The target is a bacterial glutathione peroxidase.

Target sequence: MMHRRAFLSLAALAAASPTLASGSDAARGVYRFTLDGLDGNPLALDRFSGKVLLVVNTASKCAYTPQYEGLEALWRRYSARGLVLIGVPSNDFGQQEPGNSQQIKEFCTQTYQVSFPMAARTIVRGAKADPLYKAFEQALGDDGVPGWNFHKVLVGRDGRPVAGFASRIRPQDNRITLAIEAALAKA

Starting minibinder sequence: DIEEEKQKIFDKYIEELEKELKEFAKDIKDPEARDELEKEIDELIVEFKKNYEKWKKRGLFKSPEEFDKWQRMMKEELLRELKREYKR

Predicted complex (target, then binder):
């Protein structure tokens, strides 16, 4: 007679495995992705499931770098209501983010007091773009593809990209804040 | 002195930038879009002056030549971005 413990162990593992079919990855939207974090740890987006995301490709030596101040203000204004702001440093436009992760982190925190999550330097455009940015392009077309530094992509609570905002549009602009409010209002 | 020279470069740059951006805005045919862009330009100029004070305190650029090069590249990038956006 088989011991009950050994048999149940094997059967329990086998029964749990069939539910791991990956047919729900599309239902998770962008939360399925993981970026490299600026602090050296993975930045897994699934920890933000159900949150509205504002994803912004950034640079330290860009005309729009002062927008960090407005981005931090958005983060502080909306975080308690379910916004997560994610900065994504990139060297894709004019080589304006040449520093290593430590230099980028020091710049953001010391000059602009950035406290929102930041990825490590990432490719955001072209054939080698991070899968997250390919998903933005697939969902929004050209509006999901950064044309320059400080392009913003808004993602709804269901993990689906809903809007892109050109680099010159400031974080405090009503086009962005009204879109954030609308996304946050959805359950 | 290095900081005084950078201030002169910034003052010239900001004056030239404002002029060129406003000249671009005059070519915008939609009056509401034109007025909105002109307001955004004014706000941008204020923001650059404020941000320059932050960079000055940090000593971010060591040489007037490095600063001048960066300012000129930044102006070209802003104009290119605006032209791309207002094509449509």

Every structure here is computed, and every gain, loss or tie is an estimate rather than a measurement.

Problem: Imagine a mutant that differs from the starting binder only by E43I and M74N. How would its predicted affinity compare?

Solution: It is higher, and this mutant becomes the running best. The starting binder has no reliable placement on the target. Now I43 in helix 2 rests against target R170, and N74 in helix 3 grazes target C62, A63 and Q96. Either mutation could be responsible.

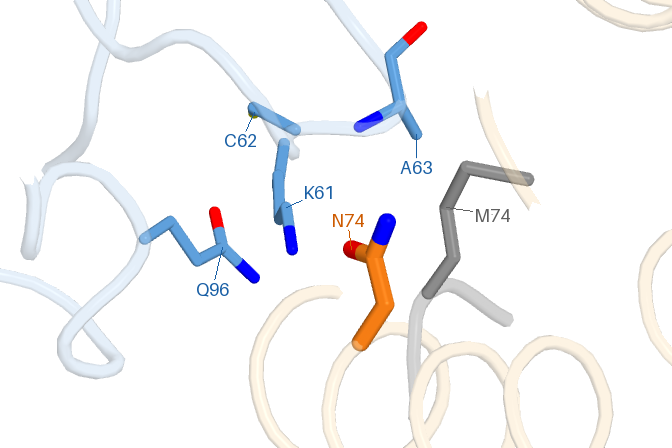
M74N near target K61, C62, A63 and Q96, with the old side chain gray, the new one orange and target residues blue. Throughout, dashed lines are the polar contacts of just the one model drawn; the text counts only contacts that most of the models share.

Problem: If we make E36L and E40Y, do we lose predicted affinity?

Solution: Yes, it falls sharply. In helix 2, E36 formed a salt bridge with target R175, and E40 with target R168 and R175. With both charges gone, the binder has no dependable placement, suggesting that this arginine patch favors acidic partners.

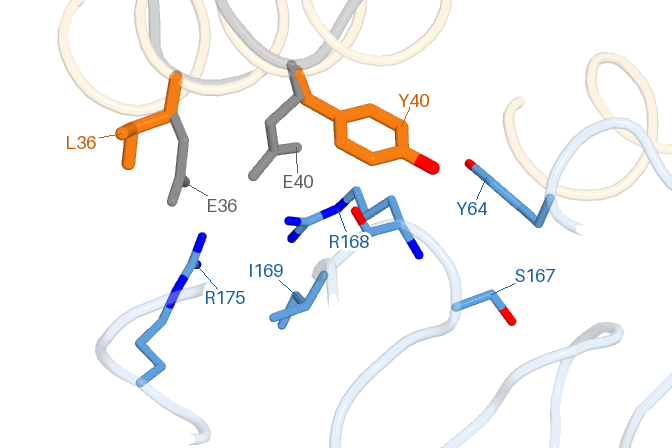
E36L and E40Y, laid onto the earlier design's pose, near target R168 and R175.

Problem: Do L37V and L44V push predicted affinity up or down?

Solution: Down. In helix 2, L37 brushed target R168 and L44 lay against target Y64. The mutant's placement is uncertain. Valine is shorter and less suited to helices than leucine, so reach or helix stability may suffer.

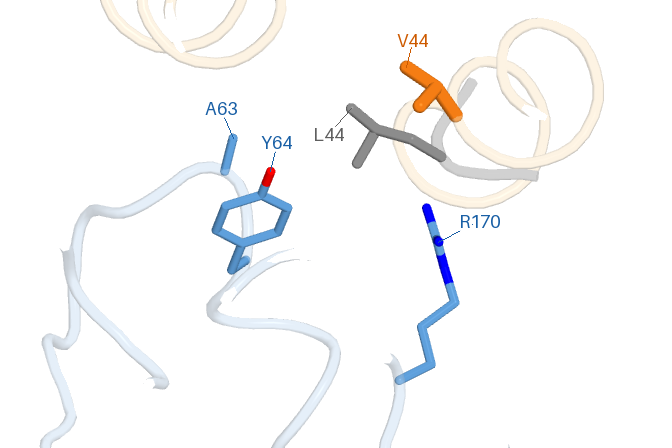
L44V near target A63, Y64 and R170.

Problem: True or false: F48Q strengthens predicted binding.

Solution: True, by a wide margin, and this mutant becomes the running best. F48 in helix 2 leaned on target A63. Glutamine keeps that contact and adds a hydrogen bond to the A63 backbone, which a phenyl ring cannot do and which probably helps seat the helix. Binder N51 gains a hydrogen bond to the target C62 backbone, and binder W55 settles against C62. Binder E40 trades target R168 and R175 for R170, while binder E36 loses its salt bridge.

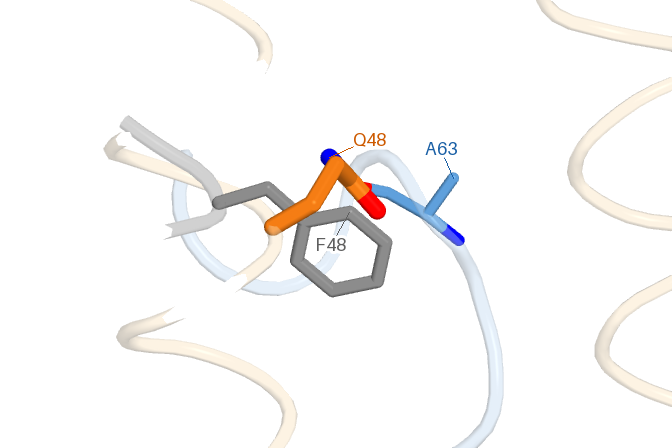
F48Q beside target A63.

Problem: Imagine adding E15D and E47D to the running best. How would predicted affinity compare?

Solution: It is much lower. Position 15 in helix 1 makes no lasting target contact with either residue. In helix 2, E47 formed a salt bridge with target R170, whereas the shorter D47 only meets target P66. Binder E40 also loses R170 and approaches the like-charged target D173. Lost reach at 47 is a plausible cause, though E15D could contribute.

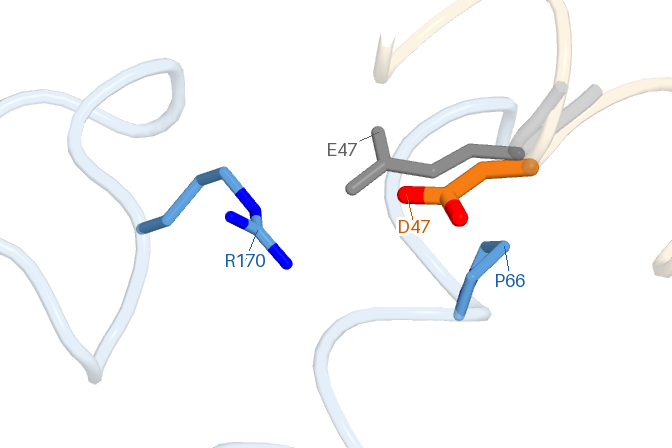
E47D near target P66 and R170.

Problem: If we make F61I and N74Q, does predicted affinity suffer?

Solution: Yes, severely. F61, in a binder loop, lay against target K61, but isoleucine makes no lasting contact. Q74 keeps the contacts N74 had with target C62 and A63 but loses the hydrogen bond to target Q96. The binder shifts, and its N51 lets go of the target C62 backbone. The ring, the shorter amide or both may matter.

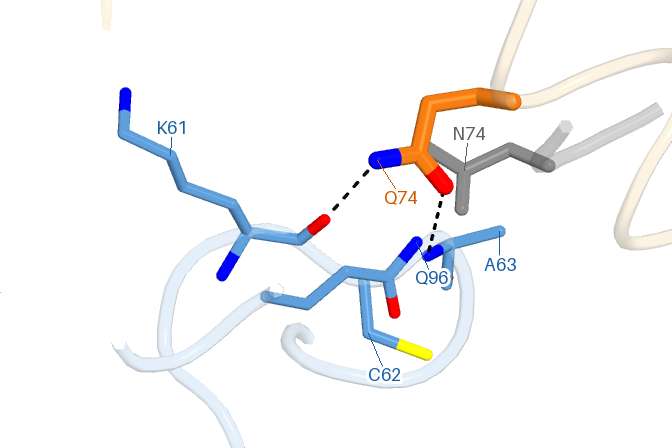
N74Q near target K61, C62, A63 and Q96.

Problem: Which way do N51H and K54R move predicted affinity?

Solution: Far down. In helix 2, H51 exchanges asparagine's hydrogen bond to the target C62 backbone for one to target Y112. R54 keeps lysine's contacts with target T111 and Y112 and adds a salt bridge to target E69. However, binder W55 loses its hold on target S60, K61 and C62. The larger side chains may displace it, costing more than the new bonds return.

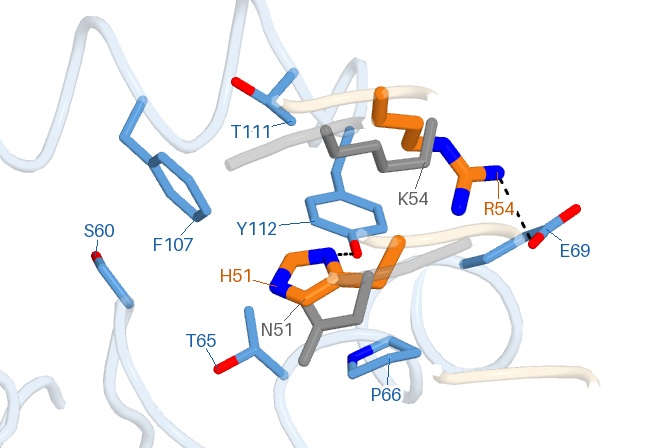
N51H and K54R near target S60, T65, P66, E69, T111 and Y112.

Problem: True or false: L44D with Q48I improves predicted binding.

Solution: False; it becomes much weaker, and the binder's placement is uncertain. L44 only grazed target R170, while Q48 hydrogen-bonded to the target A63 backbone. Isoleucine cannot make that bond, and aspartate may destabilize helix 2, but their effects cannot be separated here.

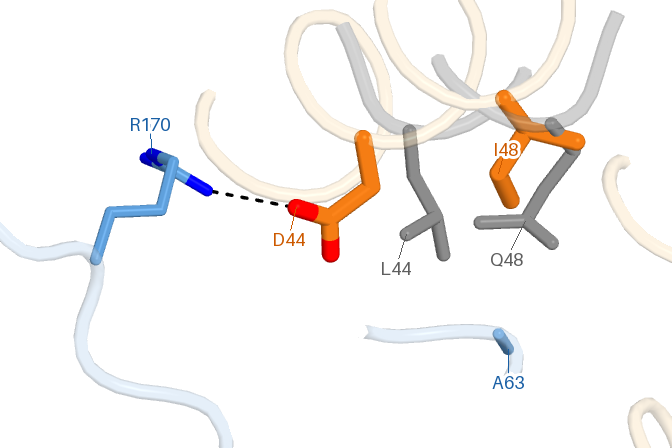
Q48I and L44D near target A63 and R170.

Problem: Imagine the running best with E47W and E85Q. How would its predicted affinity compare?

Solution: It is far lower. W47 spreads over target Y64, P66, Q67 and R170 but gives up the R170 salt bridge. In helix 3, Q85 replaces a salt bridge to target R168 with a hydrogen bond. The binder shifts, and its E66 loses a salt bridge to target K61. The added surface apparently cannot offset the lost charge pairs and the shift.

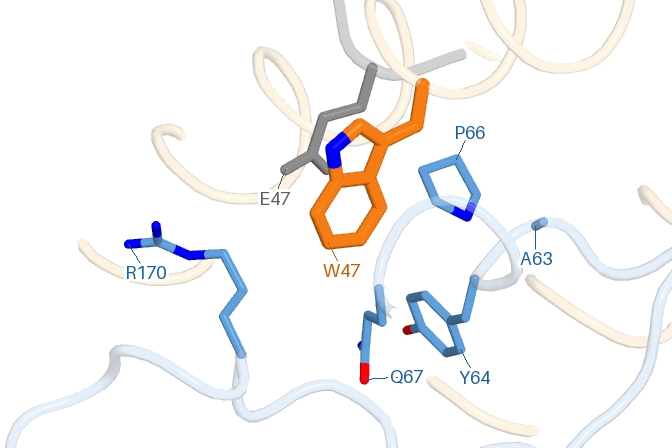
E47W near target Y64, P66, Q67 and R170.

Problem: If we make W70I and M73Q, do we lose predicted affinity?

Solution: No, we gain it, and this mutant becomes the running best. In helix 3, the smaller I70 still touches target K61 and Q96 but leaves Q95. M73 lay against target G94, Q96 and W148; Q73 leaves W148 and hydrogen-bonds to Q96 and the G94 backbone. Binder E77 also gains a hydrogen bond to target Y64. An amide seems well matched to this polar loop, although neither mutation was tried alone.

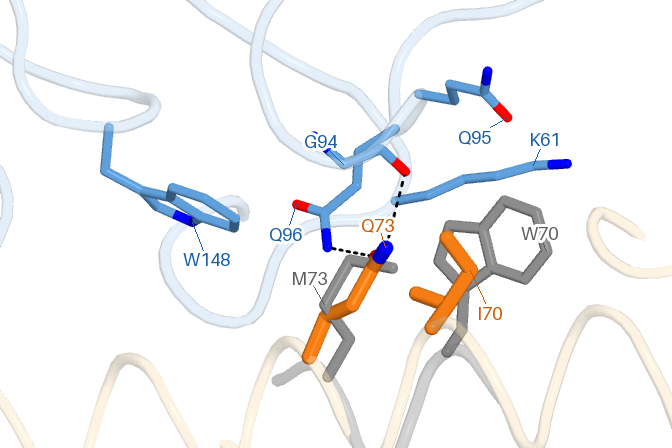
W70I and M73Q near target K61, G94, Q95, Q96 and W148.

Problem: Does N51L push predicted affinity up or down?

Solution: Neither, it seems, so the running best stays. Leucine loses the hydrogen bond to the target C62 backbone, keeps touching target P66 and adds target A63 and T65. Nonpolar contact may compensate, so losing that bond probably does not by itself explain the drop with N51H and K54R.

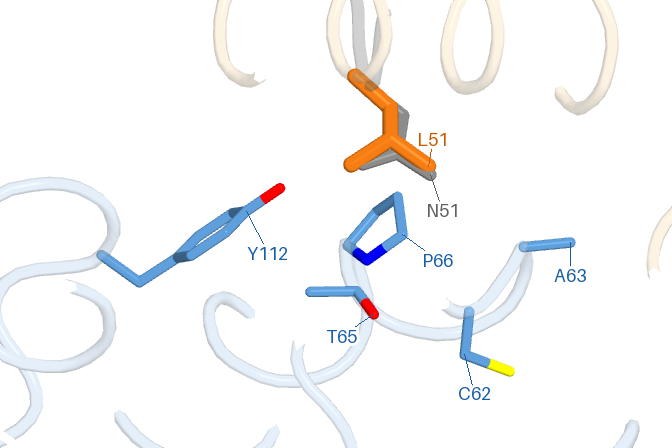
N51L near target C62, A63, T65 and P66.

Problem: True or false: E85Y strengthens predicted binding.

Solution: False; it is essentially unchanged, and E85 is kept. Tyrosine lies against target R168 in place of salt bridges to target R168 and R175, and binder E77 loses its hydrogen bond to target Y64. An aromatic ring against arginine may be a fair exchange.

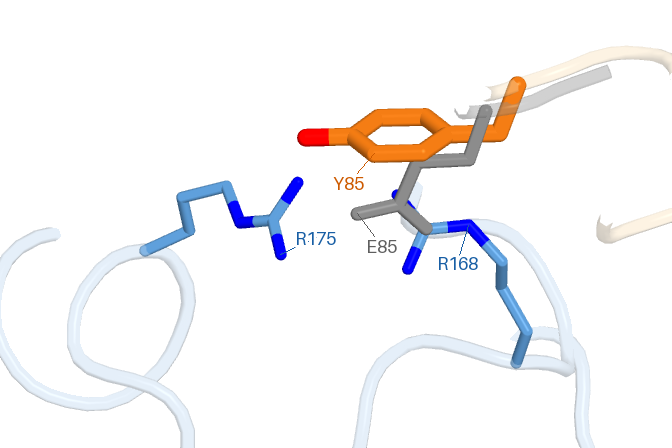
E85Y near target R168 and R175.

Problem: Imagine a mutant that differs from the running best only by E77Q. How would its predicted affinity compare?

Solution: It is comparable, and E77 stays. Glutamine in this helix 3 position still touches target W148 but loses the hydrogen bond and other contact with target Y64. That link appears dispensable.

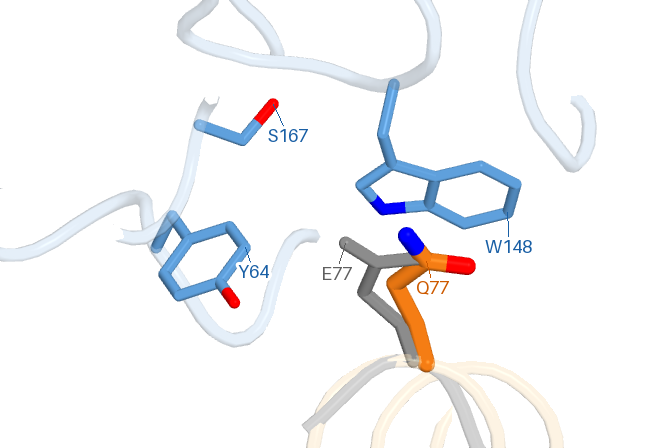
E77Q near target Y64 and W148.

Problem: If we make E81D and L82N, do we lose predicted affinity?

Solution: No, it holds level, and the running best is unchanged. Both helix 3 positions still touch target R168, and binder N82 and Y86 now hydrogen-bond to it. D81 bonds to target Y64 as binder E77 lets go, and binder I70 leaves target Q96. The gains and losses may cancel.

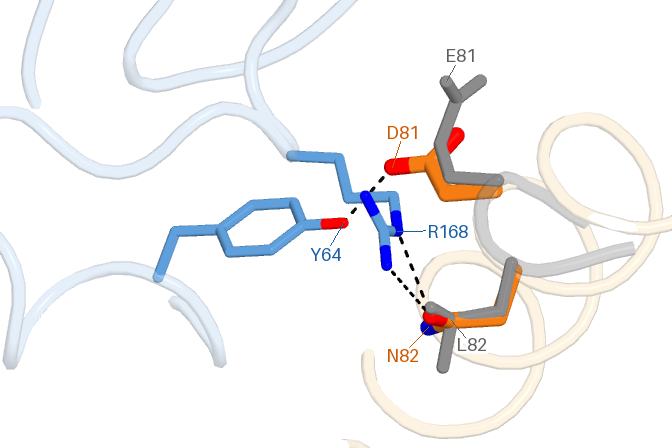
E81D and L82N near target Y64 and R168.

Problem: Would you expect V46E with E81D to raise or lower predicted affinity?

Solution: It does neither, and they are not carried forward. Position 46 in helix 2 has no lasting target contact as valine or glutamate. D81 stays against target R168 and again takes over the Y64 hydrogen bond from binder E77.

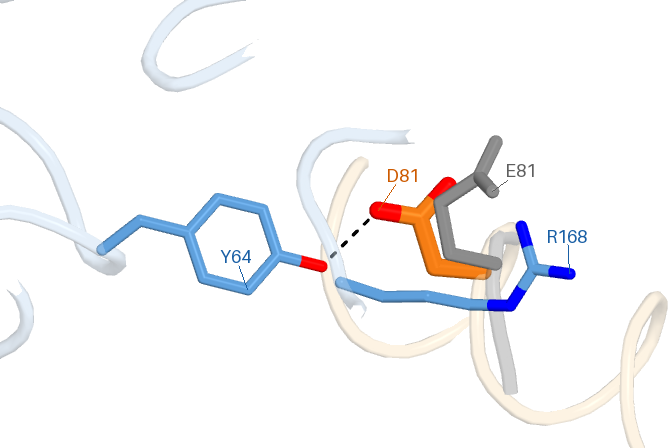
E81D near target Y64 and R168.

Problem: True or false: E81D alone strengthens predicted binding.

Solution: False; it is about the same, so E81 stays. Target R168 remains in contact, and target Y64 simply changes hydrogen-bond partner from binder E77 to D81. This suggests that the accompanying L82N and V46E were also close to neutral.

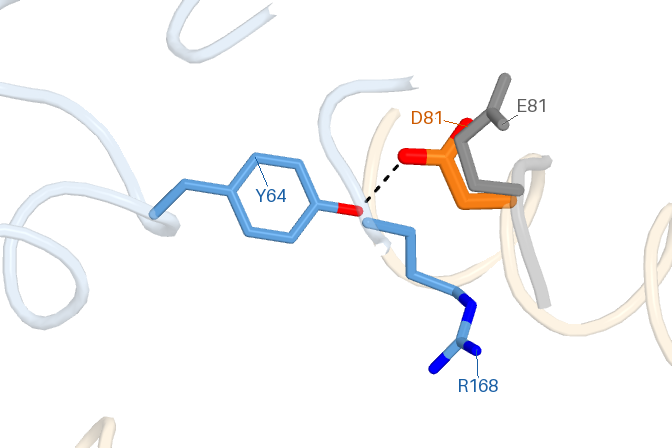
E81D beside target Y64 and R168.

The best design overall carries E43I, F48Q, W70I, M73Q and M74N. It is predicted to bind far better than the start, with a confidently modelled interface.

Final sequence: DIEEEKQKIFDKYIEELEKELKEFAKDIKDPEARDELEKEIDILIVEQKKNYEKWKKRGLFKSPEEFDKIQRQNKEELLRELKREYKR

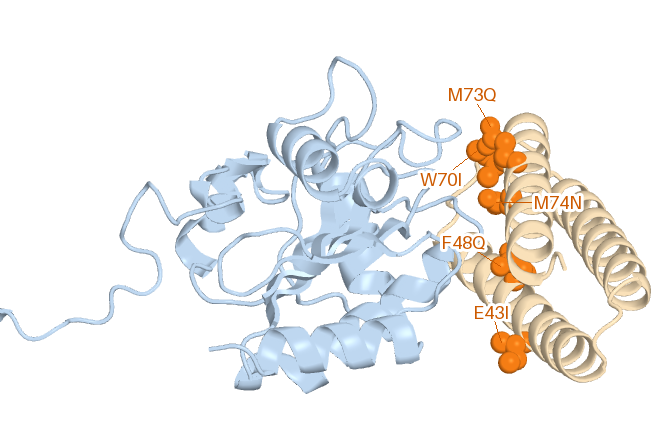
The final complex, with the target pale blue, the binder pale orange and side chains that differ from the start as orange spheres.

The predictions favor a binder whose helices 2 and 3 offer amide side chains to the target's loops. Binder Q48 and N74 bond to the target A63 backbone, Q73 to the G94 backbone, and Q73 and N74 to Q96. The clearest evidence is for Q48, whose large predicted gain came from a single mutation.

Around this center, the predictions favor binder W55, L60, F61 and I70 against target K61, and L78 against target A63 and Y64. Binder K54 and R58 lie along the target helix spanning F107 to Y112. Glutamates meet the target's positive charges: binder E40 and E47 at R170, E40 at R168, and E66 at K61.

Binder positions 51, 77, 81 and 85 accept at least some substitutions with little predicted change. The changes to avoid, judging only from paired mutations, are removing the acids at 36 and 40 together, shortening or replacing E47, enlarging 51 and 54 together, shrinking the leucines at 37 and 44, and giving up Q48 or the F61 and N74 pair. New contacts are no bargain in these predictions when they come with a loosened hold on the target's S60 to A63 loop.